# Tuning a minibinder against ribosomal protein bS16

The target was bS16, a protein of the small subunit of the bacterial ribosome. Its binding site spanned strands, loops and a helix, with a patch of tyrosines and nonpolar side chains surrounded by mostly positive charges.

Target sequence: MVKIRLTRGGAKKRPFYHIIVTDVRSARDGRNIERVGFYNPVAQGGEKRIELDLARVDHWVKNGAQPTDKVRNLIKEATKSQAAAA

The starting minibinder, 93 residues long: GDDDIFDNATDAELDVMKEFFGGKKGKAFYDFLKKKLDPKRAERLWNEFKSFVMYEVREELRDDPDASAAKIKAEFKKEFDEIAAEWKAAVNQ

This is the structural model for those sequences.
């Protein structure tokens, strides 16, 4: 089963979460199939808080990947933000 | 958005939310944010922290819909402590 999830506890003292496509059999450390974006909760100034490649996310979801609940929320927010900017 | 996760909280989740977010641990973390960040950013990050902890707890308990209040509390403590430490380190940089 393929999931789309945040990496948790990656590098110490980094506020920054990668949004990754991973195989659940690939265990714990966030070794990924593809990185599709990031979430930076401490972003300031011109830094992006959320970045998602929505085309790649759509591709993986259509191929059965399951986003976690947080990632689903981030996808929704990114979609809304891109629509507003258009 | 993130607010939806709080709208659908169970009674057990509400109790644990009050204990951690409304208690001493939550107050200490929010006070830390207010010391390090301007008021608007501190409030935004506090709300994101609460939502993120709730999402992580729910993901860990996804396969145990009948989890006891004690199990919910234990998982909440684990996620709260881990995420708070990570975000404190980030804010201190």
């Amino acid at each position: 089963m393929v999931k789309i999830r945040l990496t948790r506890g990656g590098a110490k003292k980094r506020p920054f979460y990668h949004i990754i496509v991973t195989d659940v059999r690939s265990a714990r450390d966030g070794r990924n199939i593809e990185r599709v974006g990031f979430y930076n909760p401490v972003a300031q100034g011109g830094e992006k808080r959320i970045e998602l490649d929505l085309a790649r996310v759509d591709h993986w979801v259509k191929n059965g990947a399951q986003p976690t609940d947080k990632v689903r929320n981030l996808i929704k927010e990114a979609t809304k933000s891109q629509a507003a900017a258009a | 958005g993130d607010d939806d996760i709080f709208d659908n909280a169970t009674d057990a989740e509400l109790d644990v939310m009050k204990e951690f977010f409304g208690g001493k641990k939550g107050k200490a973390f929010y006070d830390f944010l207010k010391k390090k960040l301007d008021p608007k950013r501190a409030e935004r990050l506090w709300n994101e922290f609460k939502s993120f902890v709730m999402y992580e707890v729910r993901e860990e308990l996804r396969d145990d819909p009948d989890a006891s209040a004690a199990k919910i509390k234990a998982e909440f403590k684990k996620e709260f402590d881990e995420i708070a430490a990570e975000w404190k380190a980030a804010v201190n940089q």

Every structure and binding outcome here came from prediction, and none was measured.

In the starting model, the binder's fourth helix laid F52 against the target's L6, Y17, Y39 and K70, while binder E48 reached target Y39 and R49. The fifth helix placed W87 beside target Y17 and P41, and the binder's acidic N-terminus met target K70, N73 and K76. Each round made substitutions in the parent, meaning the best design up to that point.

## Round 1: E48→W

With E48→W, the binder was expected to bind less tightly. This fourth-helix glutamate had formed a hydrogen bond to target Y39 and a salt bridge to target R49. Tryptophan is bulky and uncharged, so it probably suited that polar spot poorly, although the variant could not be placed reliably on the target. The starting design remained the parent.

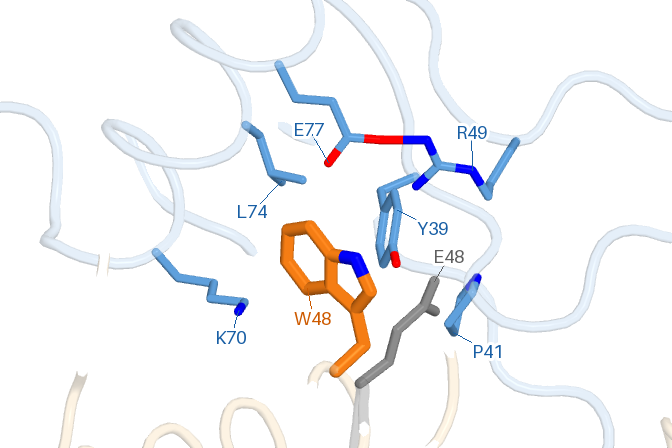
E48→W near target Y39, R49 and K70, with the old side chain in gray, the new one in orange and target residues in blue. Each close-up shows one of several predicted models, with close polar atoms joined by dashes; some don't hold up in repeat predictions, and the text doesn't count them.

## Round 2: R41→Y, E48→D and Y55→T

Together, R41→Y, E48→D and Y55→T had little effect on predicted binding. All lay in the fourth helix. Y41 kept the arginine's hydrogen bond to the backbone of target A43 and added contacts with target V42 and Q44. D48 held on to target Y39 and R49 and also paired with K70, suggesting that a shorter acid could serve here. T55 still touched target K70 but gave up the tyrosine's packing against D69, which binder I5 and R58 now contacted. Gains and losses may have cancelled, and the parent was kept.

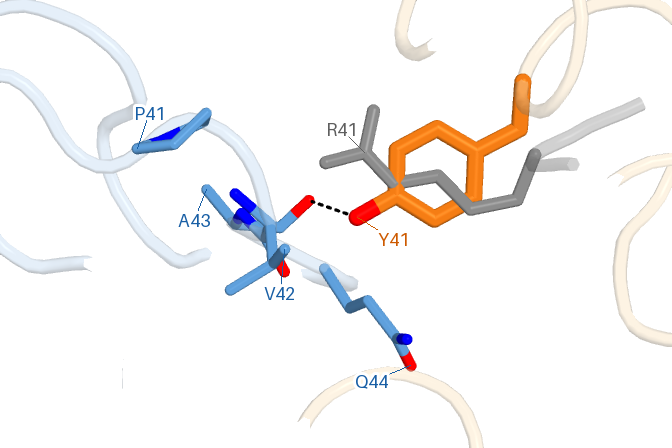
R41→Y beside target P41, V42, A43 and Q44.

## Round 3: D2→P, L45→V and W87→F

Once D2→P, L45→V and W87→F were introduced, the binder was predicted to hold the target more loosely. In the parent, D2 had engaged target K70 and N73, L45 had rested on target V42, and W87 had hydrogen-bonded to target Y17. The substitutions removed a charge, shortened a nonpolar side chain and took away a hydrogen-bond donor. No dependable complex emerged to show which mattered, and the set was dropped.

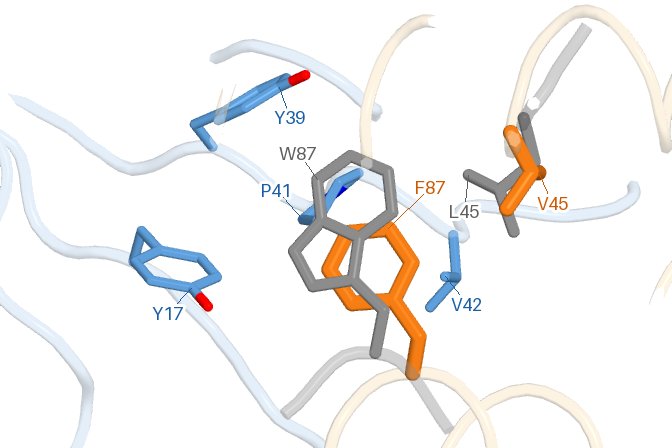
W87→F and L45→V with target Y17, Y39, P41 and V42.

## Round 4: G1→F, E48→Q and Q93→N

The variant carrying G1→F, E48→Q and Q93→N was built from the parent and was the weaker predicted binder. The binder's terminal residues had made hydrogen bonds, G1 to target N73 and Q93 to the backbone of target K13. Glutamine at binder position 48 resembles glutamate in shape but cannot form a salt bridge with target R49. That was a plausible cost, though the binding geometry was uncertain and both termini had changed too. The parent stayed.

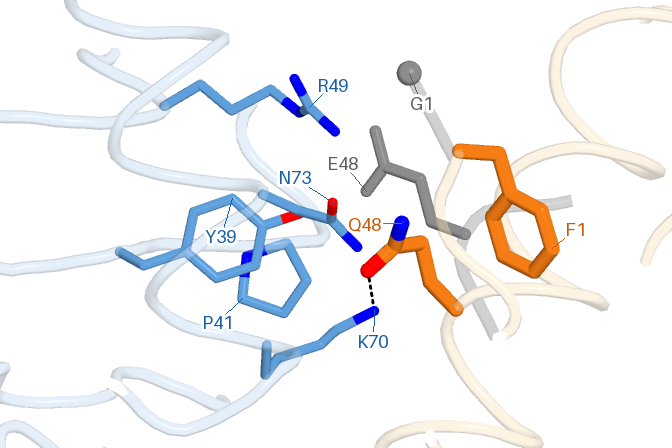
E48→Q and G1→F with target Y39, R49, K70 and N73.

## Round 5: W87→F

With W87→F alone, the binder was expected to bind less tightly. The tryptophan had leaned on target P41 and hydrogen-bonded to target Y17. Phenylalanine is smaller and lacks the ring NH, so this parent may have depended on that bond or on the larger ring. The variant had no trustworthy placement to confirm either idea, and it was set aside.

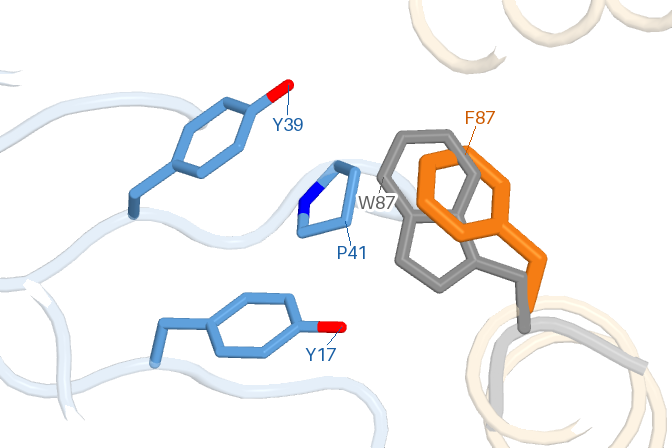
W87→F laid onto the parent's pose, beside target Y17, Y39 and P41.

## Round 6: Y55→F, E56→Y and E59→N

Combining Y55→F, E56→Y and E59→N weakened predicted binding. Along the fourth helix, Y55 had lain against target D69 and K70, while E56 and E59 had paired with target R8 and K3, respectively. Removing acids opposite a basic surface probably cost some attraction, but the new contacts were unresolved and the lost tyrosine hydroxyl could also have mattered. None was kept.

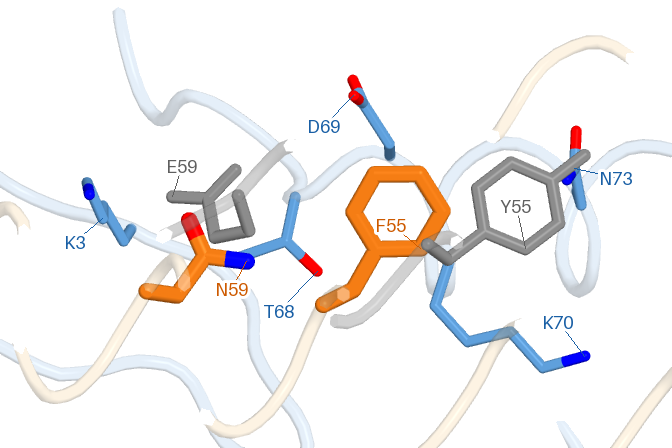
Y55→F and E59→N with target K3, T68, D69 and K70.

## Round 7: D2→S, D4→E and E48→A

After D2→S, D4→E and E48→A went in, the binder was modelled as binding more loosely. The original acids had formed salt bridges with target K70, K76 and R49, respectively, and only binder position 4 retained its charge. Lost charge pairing was again a reasonable explanation, though no convincing bound arrangement was found. The parent was unchanged.

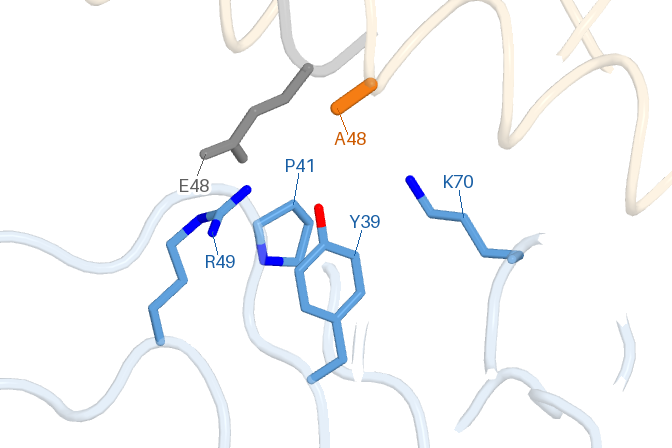
E48→A beside target Y39, P41, R49 and K70.

## Round 8: F52→L

Built from the parent, the F52→L variant was the stronger predicted binder. At the center of the interface, leucine kept the packing against target Y17 and Y39, let go of L6 and K70, and picked up P41.

Its neighbors gained contacts too. Binder S51 hydrogen-bonded to target K70, binder Y55 reached target T68, and binder E56 hydrogen-bonded to target Y17. Meanwhile, binder D2 lost its bond to target N73, and binder A90 came away from target V42. The smaller side chain may have let the fourth helix settle more favorably. This variant became the parent.

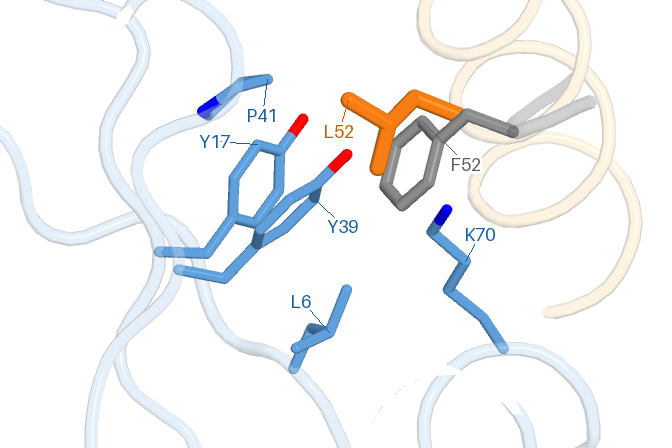
F52→L among target L6, Y17, Y39, P41 and K70.

## Round 9: W87→L

With W87→L, the binder was expected to bind less tightly. In the new parent, W87 lay across target P15, P41 and V42, no longer bonding to Y17. Leucine reached only P15, suggesting that a broad aromatic ring was better at spanning these nonpolar loop residues. Binder R44 gained a salt bridge to target E77 and binder A90 returned to target V42, apparently without making up the loss. The tryptophan stayed.

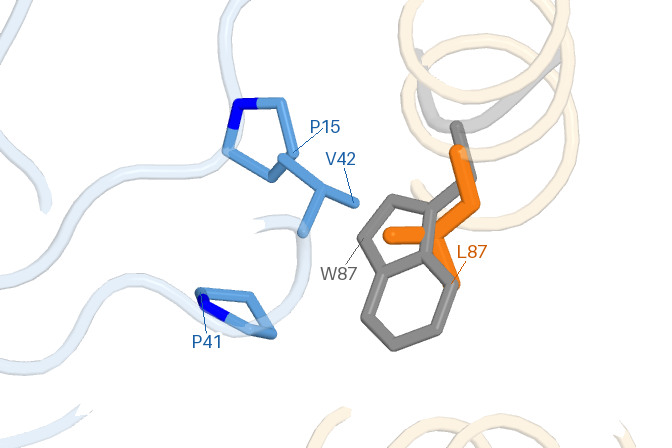
W87→L with target P15, P41 and V42.

## Round 10: N8→R, L52→M and Q93→E

N8→R, L52→M and Q93→E left predicted binding about the same. Binder position 8, in the first helix, only grazed target D69 before and after, and position 93 had no lasting partner either way. Methionine covered target L6, Y17, Y39 and K70, much as the original phenylalanine had. A flexible nonpolar chain thus seemed acceptable at binder position 52, but the parent kept its leucine.

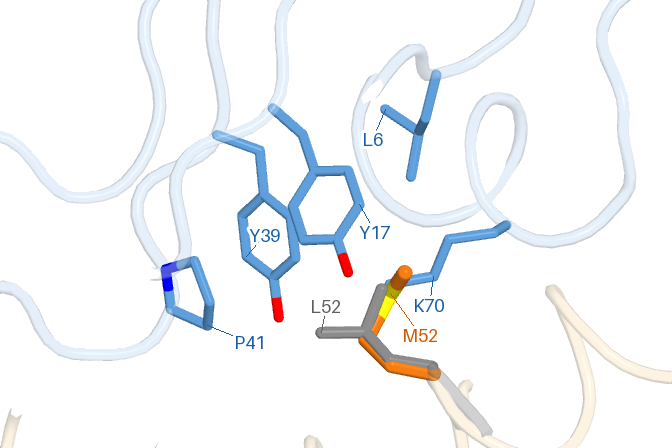
L52→M among target L6, Y17, Y39, P41 and K70.

## Round 11: S51→L, E56→Q and E86→Q

Once it carried S51→L, E56→Q and E86→Q, the binder was predicted to bind far more loosely. S51 and E56 had hydrogen-bonded to target K70 and Y17, respectively, and E86 in the fifth helix had paired with target R8. Leucine lacks serine's hydroxyl, and the glutamines erased negative charges. These losses may have added up, although the variant's position on the target was unclear. It was discarded.

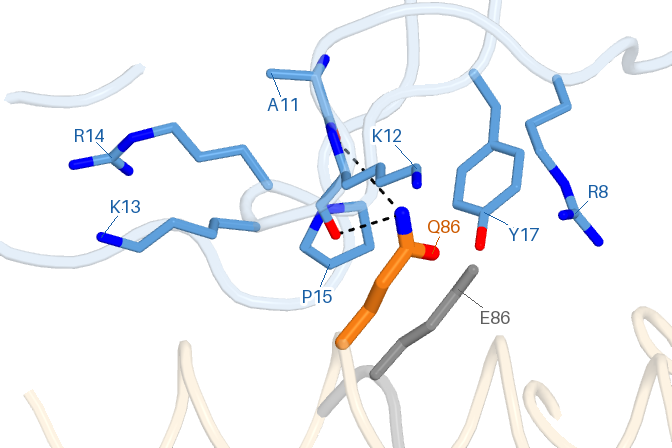
E86→Q near target R8, K13, P15 and Y17.

## Round 12: E48→L, Y55→E and A90→R

The E48→L, Y55→E and A90→R variant was a far weaker predicted binder than its parent. E48 had linked target Y39, R49 and K70. Y55 had hydrogen-bonded to the backbone of target L6 while nestling against L6, T68 and K70, and A90 had touched target P15. The substitutions put a nonpolar group among charges and charges where there had been packing, any of which could have hurt. No reliable complex was obtained, and the parent stood.

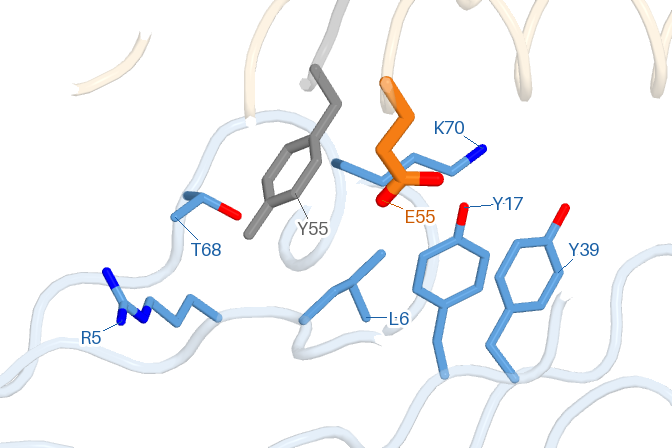
Y55→E near target R5, L6, T68 and K70.

## Round 13: E48→L, Y55→L and I83→D

With E48→L, Y55→L and I83→D, the binder was expected to bind much less tightly. Leucines could reproduce neither the salt bridges of binder E48 nor the bond from binder Y55 to the target backbone. I83 had only brushed target R8 and Y17, so an aspartate there may instead have disturbed the binder's own fifth helix. Without a credible placement these remained guesses, and nothing was carried forward.

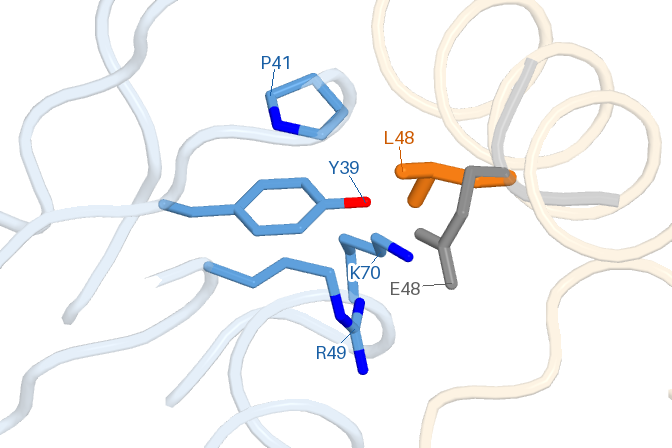
E48→L laid onto the parent's pose, beside target Y39, P41, R49 and K70.

## Round 14: E48→Q, S51→Q and Y55→N

E48→Q, S51→Q and Y55→N greatly weakened predicted binding. These positions lay on successive turns of the fourth helix, and all had contacted target K70. The replacements were polar, yet the variant found no well-defined fit. Polarity alone apparently could not stand in for the combination of an acid, a small hydroxyl and an aromatic ring. The parent was retained.

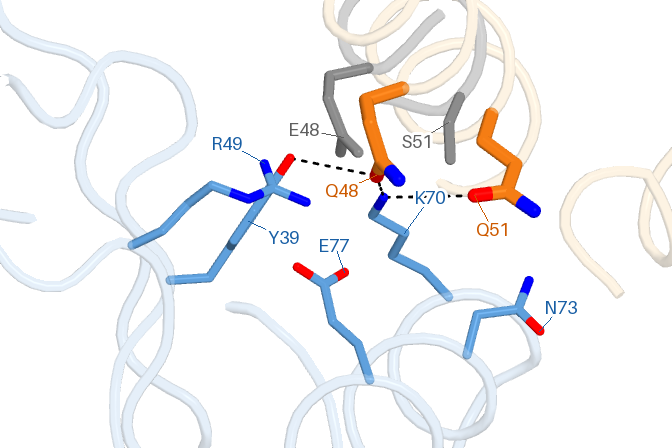
E48→Q and S51→Q with target Y39, R49, K70 and N73.

## Round 15: N8→H, L45→F and E86→Y

After N8→H, L45→F and E86→Y were made, the binder was modelled as holding the target more loosely. H8 had no persistent contact, while F45 lay against target V42 and Q44, where leucine had only skimmed the loop. Y86 rested on target R8 and K12 but gave up the salt bridge to R8, and binder R41 lost its hydrogen bond to the backbone of target V42. The added packing seemingly did not repay the lost polar interactions, so the parent stayed.

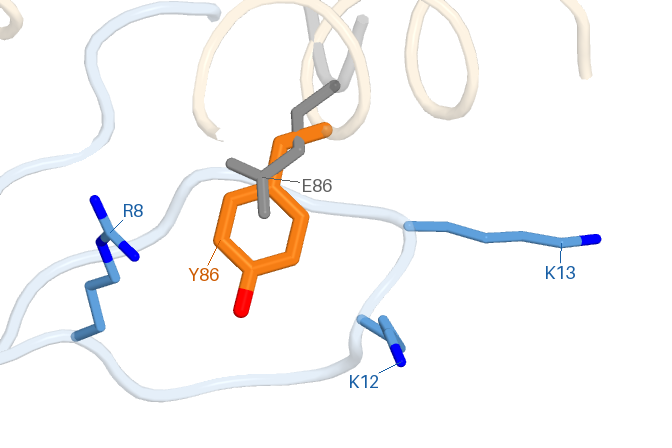
E86→Y beside target R8, K12 and K13.

## Round 16: L52→F, E56→R and I83→E

Made from the parent, the variant with L52→F, E56→R and I83→E was predicted to be much the weaker binder. It reversed the substitution from round 8 and replaced binder E56, the partner of target Y17, with a positive residue near target R8. It also put a charge at the formerly nonpolar binder position 83. Repulsion may have compounded the reversal, but the complex was too uncertain to tell, and the variant was dropped.

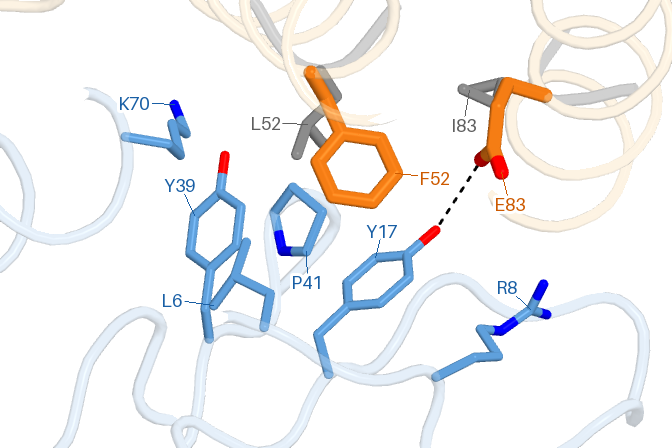
L52→F and I83→E with target L6, R8, Y17 and Y39.

## Round 17: D4→E, E48→D and W87→F

With D4→E, E48→D and W87→F, the binder was expected to bind far more tightly. In the first helix, D4 had hardly reached target N73, whereas the longer E4 formed a salt bridge with target R72, despite lying against the like-charged D69. The shorter D48 kept its bonds to target Y39 and R49, lost the bridge to K70, and tucked against Y39 and P41. F87 covered target P15, P41 and V42 just as tryptophan had.

Elsewhere, binder N8 and R58 gained a hydrogen bond and a salt bridge, respectively, to target D69. Binder R44 settled against target R49, and binder A90 left target P15.

W87→F had been unfavorable in round 5, but this parent's tryptophan had no hydrogen bond to target Y17 to lose, which may explain the difference. No single substitution could be credited with the gain, and all three passed into the new parent.

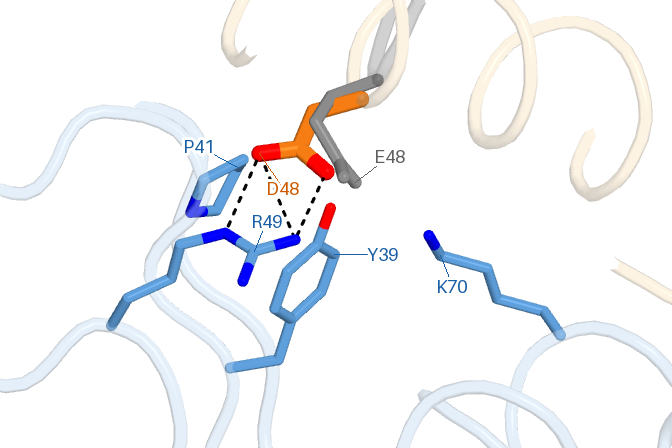
E48→D beside target Y39, P41, R49 and K70.

## Round 18: K25→A, Y55→N and E79→Q

K25→A, Y55→N and E79→Q weakened predicted binding. Binder positions 25 and 79, in the third and fifth helices, made no consistent target contact before or after. N55 still touched target K70 but lost the tyrosine's packing against L6 and T68 and its bond to the L6 backbone. Binder E56 also lost target Y17, although binder E59 gained a salt bridge to target K3. The missing tyrosine was the likeliest cause, though it was not tested alone. The parent was kept.

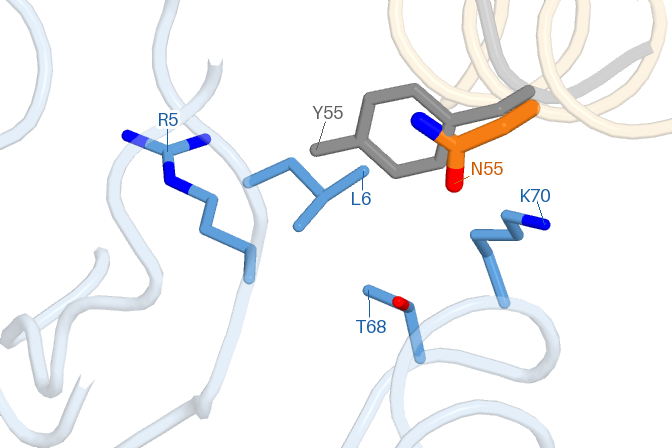
Y55→N with target R5, L6, T68 and K70.

## The final design

The best design came from round 17. It carried D4→E, E48→D, F52→L and W87→F, had a confidently modelled interface, and was predicted to bind far more tightly than the start.

Final sequence: GDDEIFDNATDAELDVMKEFFGGKKGKAFYDFLKKKLDPKRAERLWNDFKSLVMYEVREELRDDPDASAAKIKAEFKKEFDEIAAEFKAAVNQ

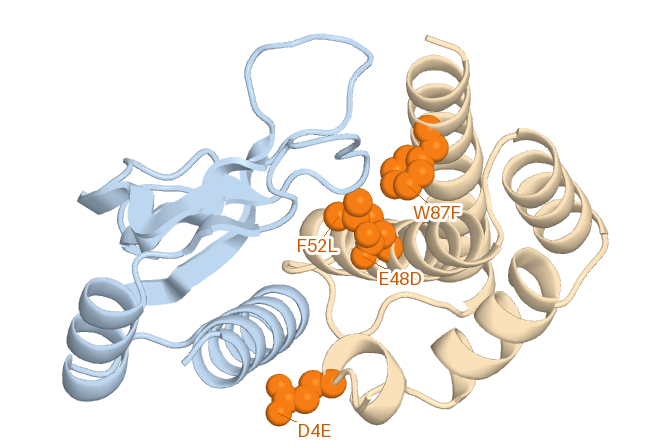
The final complex, with the target in pale blue, the binder in pale orange and side chains that differ from the start as orange spheres.

## What bS16 wants from a binder

The predictions favored an interface carried by the binder's fourth and fifth helices. At position 52, leucine suited target Y17, Y39 and P41 better than phenylalanine did, and methionine seemed tolerable. Position 87 favored an aromatic ring across target P15, P41 and V42, with the choice of ring apparently depending on the surrounding design. Tyrosine at 55 supplied both packing and a hydrogen bond to the backbone of target L6, although threonine was tolerated in one early combination.

Around that core, the predictions favored acids and well-placed hydrogen bonds. Binder position 48 did best with aspartate or glutamate facing target Y39 and R49, and every variant without an acid there fared worse. The final model also matched binder E4 with target R72, S51 with target K70, E56 with target Y17, R58 with target D69 and E86 with target R8, though none of these pairs was tested in isolation.

The predictions argued against neutralizing the interface acids, trading their salt bridges for bulk, or shrinking position 87 to leucine. Charges at binder position 83 and larger side chains at 51 also looked risky, but they appeared only alongside other substitutions.